Side-chain replacements in a nanobody against a bacterial DUF3368 protein

The target was a bacterial protein containing a DUF3368 domain. The site on it combined several helices with neighbouring loops and a short stretch of strand, presenting both charged and hydrophobic side chains.

Target sequence: MPERTVISNTSPILYLHQVGHLDLLRRLYARILVPSSVRDELRAGAERRVDVPELSGLAWIEVRKLPSEPLPPAVEKLGAGEAGAIYLGLRHQPCLLLLDDLPARRIASELGLTRTGTLGILIKAKQRGLIAAVAPVLKELATTTMWLGEDLIAAVLAEAGEGPSTDA

Starting nanobody sequence: QVQLVESGGGLVQAGGSLRLSCAASGFTFSLYVMAWYRQAPGKQRELVAAIDTRGSTEYADFVKGRFTISRGNAKNTVYLQMNSLSVEDTAVYYCATWNELELIENTVYWGQGTQVTVSS

All structures and binding outcomes described here were computed, not measured. Residues are numbered sequentially along each chain, not by an antibody scheme. Each mutant carried one replacement made on the running best, initially the starting nanobody, and was compared with that design.

The first mutant, E100D in CDR3, was expected to be a stronger binder and became the running best. The glutamate had rested against target R105, forming a salt bridge and a backbone hydrogen bond with it. Aspartate, one methylene shorter, kept only the salt bridge. A shorter acid could evidently still reach the arginine, but the contacts did not explain why it did better.

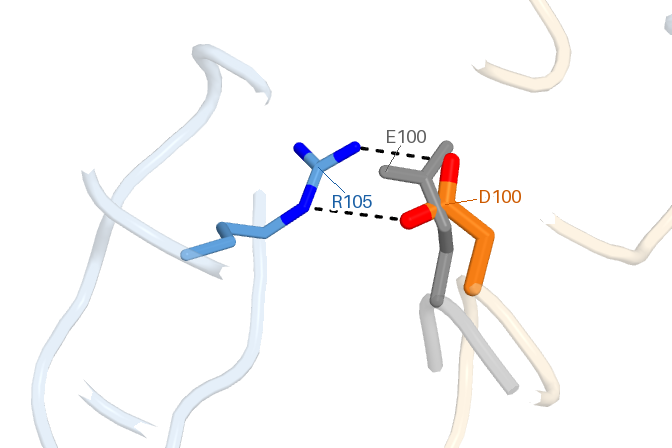
E100D beside target R105, with the old side chain in gray, the new one in orange and target residues in blue. The close-ups each come from a single predicted structure, whose polar contacts are dashed; only those that persist from model to model count as bonds in the text.

S30K, in CDR1, was predicted to destabilize the complex severely. The serine had sat against target D151, whereas lysine lay against target A155. Binder T53 lost target L152 and binder N73 lost its hydrogen bond to D151, although binder N106 gained one to target R115. Lysine might seem a natural partner for an aspartate, but no salt bridge formed, and leaving D151 may have been the costly step.

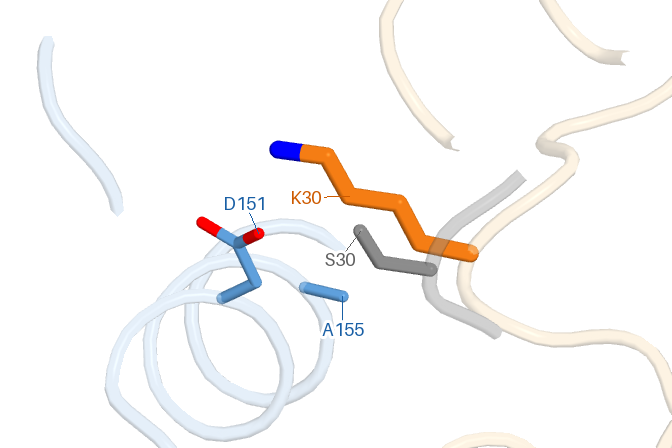
S30K with target D151 and A155.

At the next CDR1 position, L31I made predicted binding much weaker. Leucine had covered A155, V156 and E159 on a target helix. Isoleucine missed V156, and binder T53 again parted from target L152. The two side chains are isomers, but isoleucine branches closer to the backbone, so this patch probably depended on shape as well as hydrophobicity.

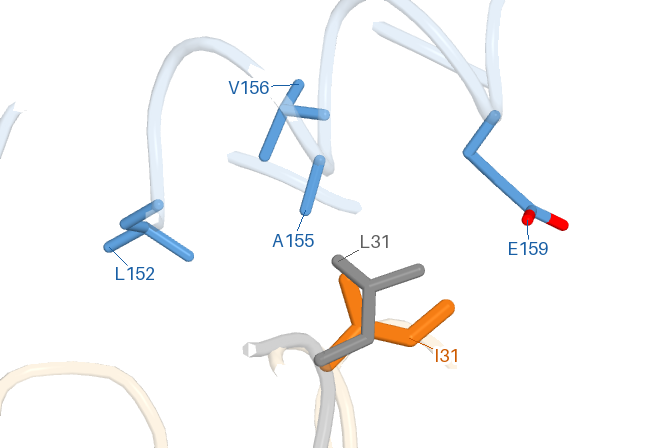
L31I with target L152, A155, V156 and E159.

The CDR2 replacement R54D underperformed in silico by a wide margin. Despite lying near the like-charged target R105, arginine had formed a salt bridge with target D101, hydrogen-bonded to the backbone of target D100 and leaned on target L152. Aspartate met only target W147. Elsewhere, binder Y37 settled against target E110 and binder T53 lost L152. Placing a short acid near an acidic loop likely traded attraction for repulsion.

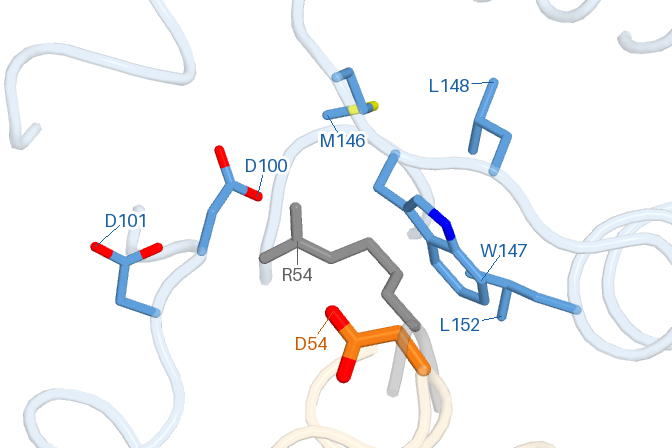
R54D with target D100, D101, W147 and L152.

S30G, back in CDR1, was predicted to be highly damaging. Glycine gave up the serine's contact with target D151 and merely grazed target L152 and A155. A hydrogen bond gained between binder N106 and target R115 did not compensate. As with lysine, the loss of the D151 contact was a plausible cause, and glycine may also have loosened the loop.

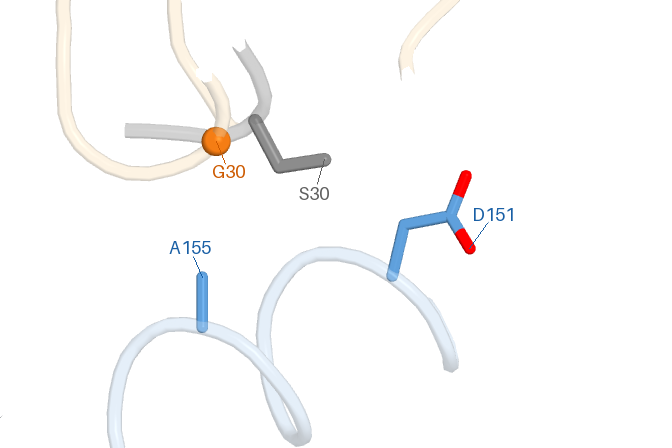
S30G with target D151 and A155.

V33T, also in CDR1, was predicted to be advantageous and joined E100D in the running best. Valine had pressed against target L102, which threonine only brushed. Threonine has nearly the same shape, with a hydroxyl in place of one methyl group. The added polarity may have suited the surroundings, but no new contact accounted for the gain.

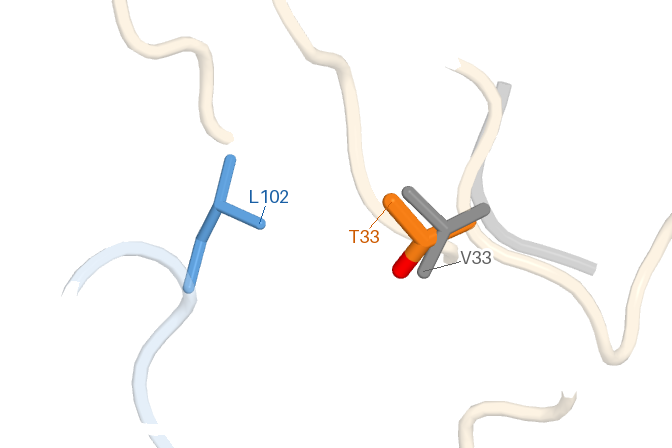
V33T with target L102.

With T28Y in CDR1, predicted binding was about the same, and the replacement was not kept. Threonine had scarcely reached target A155, while tyrosine lay across target A155 and A158. Covering more of the helix at this position brought no evident benefit.

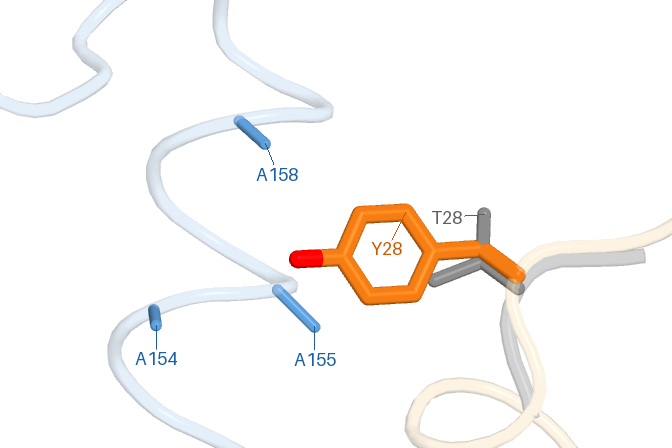
T28Y with target A154, A155 and A158.

The CDR2 mutant A50Q was expected to be a far weaker binder. Alanine had made only glancing contact with target L102, and with glutamine the nanobody could not be placed reliably on the target. There were therefore no new contacts to interpret, though one reasonable inference is that the longer polar side chain lacked room.

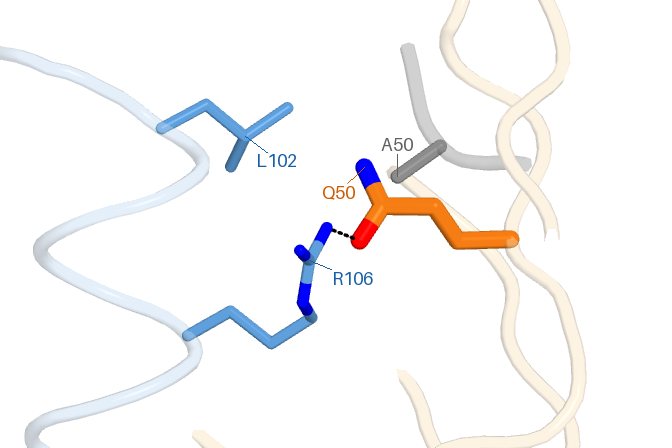
A50Q with target L102 and R106.

E102P, in CDR3, was predicted to destabilize the complex greatly. The glutamate had rested on target T116, but the proline mutant gave no trustworthy binding arrangement. Proline removes the charge, restricts the backbone and lacks an amide hydrogen, and any of these could have upset the fit of the loop.

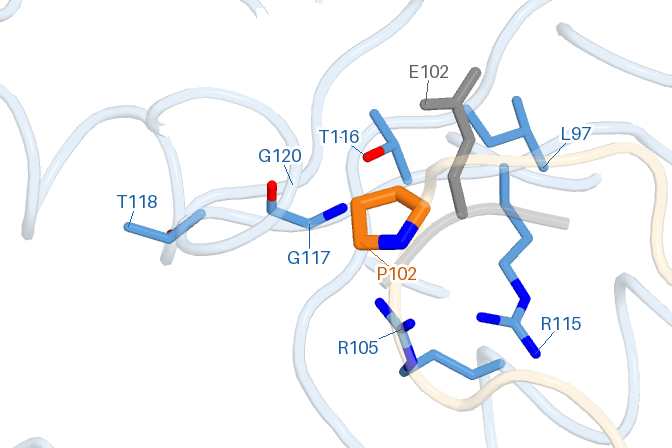
E102P laid onto the earlier design's pose, with target residues including R115, T116 and G117.

In CDR1, S30I was predicted to be tolerated, with little change either way, so the running best retained serine. Isoleucine held the contact with target D151 and added target L152, while binder R54 lost L152 and binder N73 lost its hydrogen bond to D151. That bond thus appeared dispensable. What serine and isoleucine shared, and lysine and glycine lacked, was direct contact with D151, which may have mattered more than polarity.

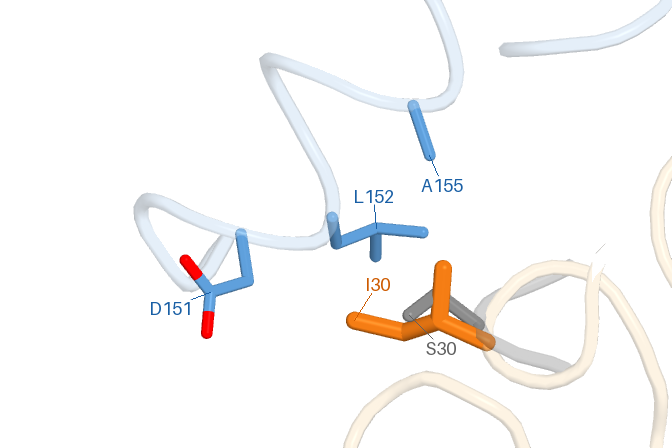
S30I with target D151, L152 and A155.

Predicted binding was much weaker after L101W in CDR3. Leucine had touched target L119, I123 and E159, while tryptophan touched L119 and G120, and both made a backbone hydrogen bond to target T116. Nearby, binder W98 and D100 gained packing against target S109 and R105, respectively. In CDR1, however, binder S30 lost target D151 and binder L31 lost target V156. The bulky ring may have shifted the nanobody enough to disturb another loop's contacts.

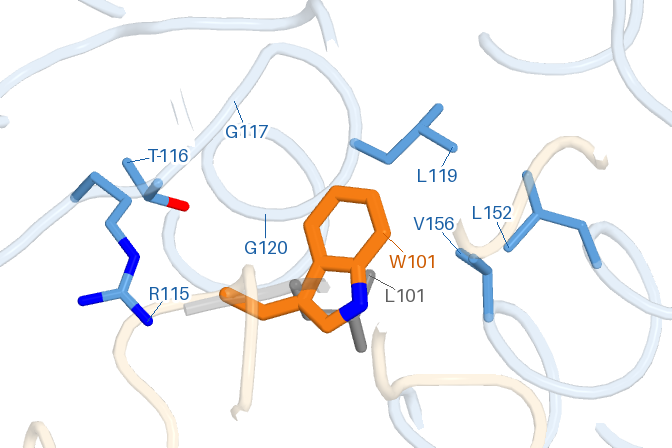
L101W with target residues including T116, L119, G120 and V156.

V108T, late in CDR3, outperformed the running best in silico and was carried forward with E100D and V33T. Valine had made no consistent contact with the target, whereas threonine hydrogen-bonded to target S109. Binder Y37, W98 and D100 also gained packing against target E110, S109 and R105, respectively, although binder N99 lost a backbone hydrogen bond to target R115. The hydroxyl probably helped by supplying a polar partner without adding bulk.

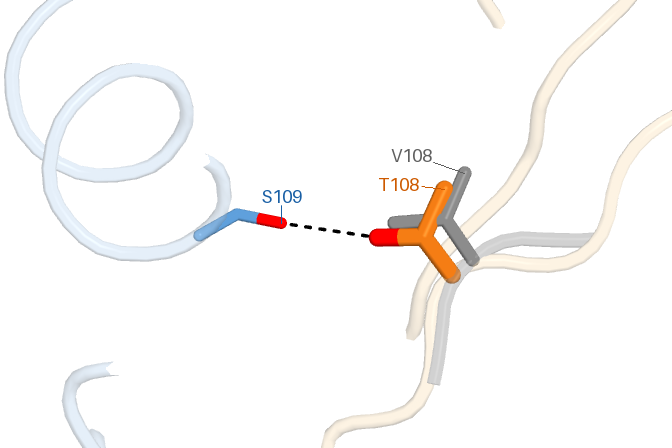
V108T with target S109.

The CDR3 replacement E102R was predicted to be very damaging. In the updated running best, the glutamate formed a salt bridge with target R4 and lay against target L96 and T114. With arginine, the modelled placement was too uncertain to read. Repulsion from R4 was a plausible cause, and together with the proline result this suggested that the acid itself was useful.

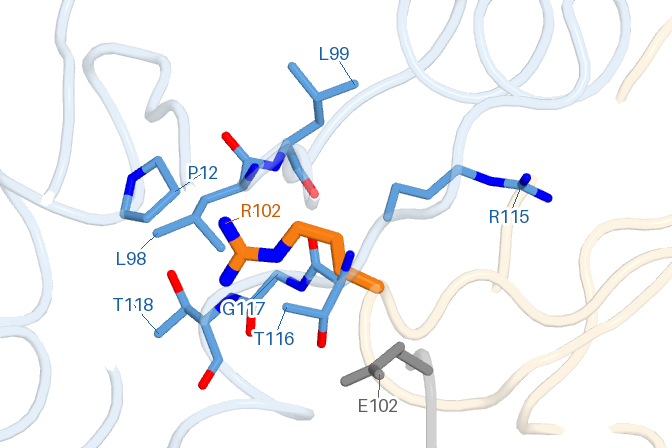
E102R laid onto the earlier design's pose, with target residues including P12, L98, L99 and T116.

L101Q, in the same loop, was expected to be a weaker binder. Leucine by now sat against target L119 and G120. Glutamine kept the G120 contact and the backbone hydrogen bond to target T116, and added hydrogen bonds to target R105 and the backbones of target G117 and G120, but it lost L119. Polar groups must shed water to bond at an interface, so the new bonds may not have repaid the lost hydrophobic contact.

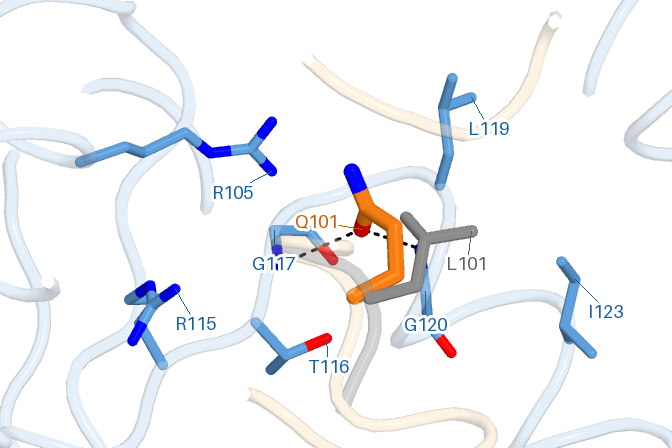
L101Q with target residues including R105, T116, G117, L119 and G120.

The CDR2 mutant D52W underperformed heavily in silico. Aspartate had only skimmed target L102, and tryptophan left the nanobody without a dependable position on the target. As at binder position 50, a light contact did not necessarily mean spare room, although crowding remained an inference.

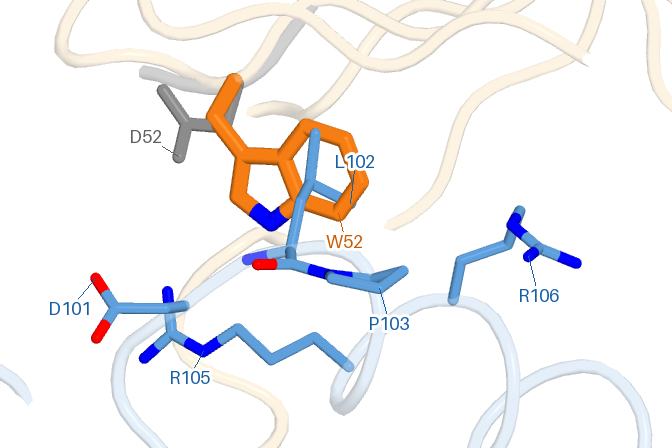
D52W laid onto the earlier design's pose, with target D101, L102, P103, R105 and R106.

The best design overall carried V33T, E100D and V108T. It was expected to be a much stronger binder than the starting nanobody, and its interface was modelled with confidence.

Final nanobody sequence: QVQLVESGGGLVQAGGSLRLSCAASGFTFSLYTMAWYRQAPGKQRELVAAIDTRGSTEYADFVKGRFTISRGNAKNTVYLQMNSLSVEDTAVYYCATWNDLELIENTTYWGQGTQVTVSS

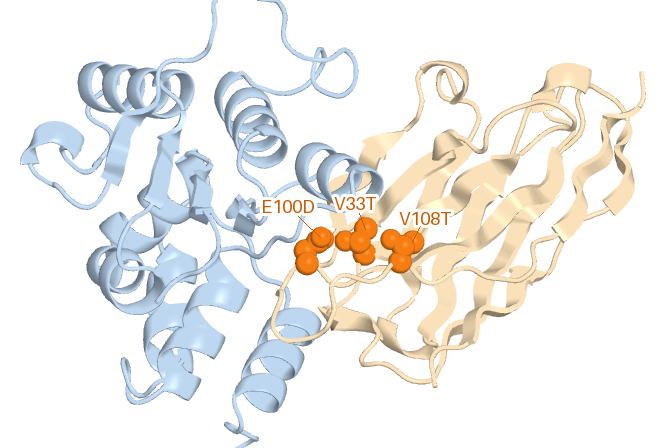
The whole final complex, with the target in pale blue, the nanobody in pale orange and the side chains that differ from the start as orange spheres.

Taken together, the predictions favored a binder that engaged this target with all three loops. In CDR1, they preferred serine or isoleucine at position 30 against target D151, leucine at 31 against target A155, V156 and E159, and threonine over valine at 33. In CDR2, they favored arginine at 54 facing target D100 and D101, with the small alanine and aspartate retained at 50 and 52. In CDR3, they favored aspartate at 100 near target R105 and R115, leucine at 101 against target L119, glutamate at 102 paired with target R4, and threonine at 108 bonded to target S109. Binder Y37, E58 and W98 also met the target helix bearing R106 and E110, but were never varied.

The predictions argued against reversing the charge at binder positions 54 or 102, putting proline at 102, enlarging 50 or 52, using lysine or glycine at 30, branching near the backbone at 31, and making 101 bulky or polar. The replacements they rewarded were all conservative, shortening an acid or adding a hydroxyl while keeping the overall shape of the side chain.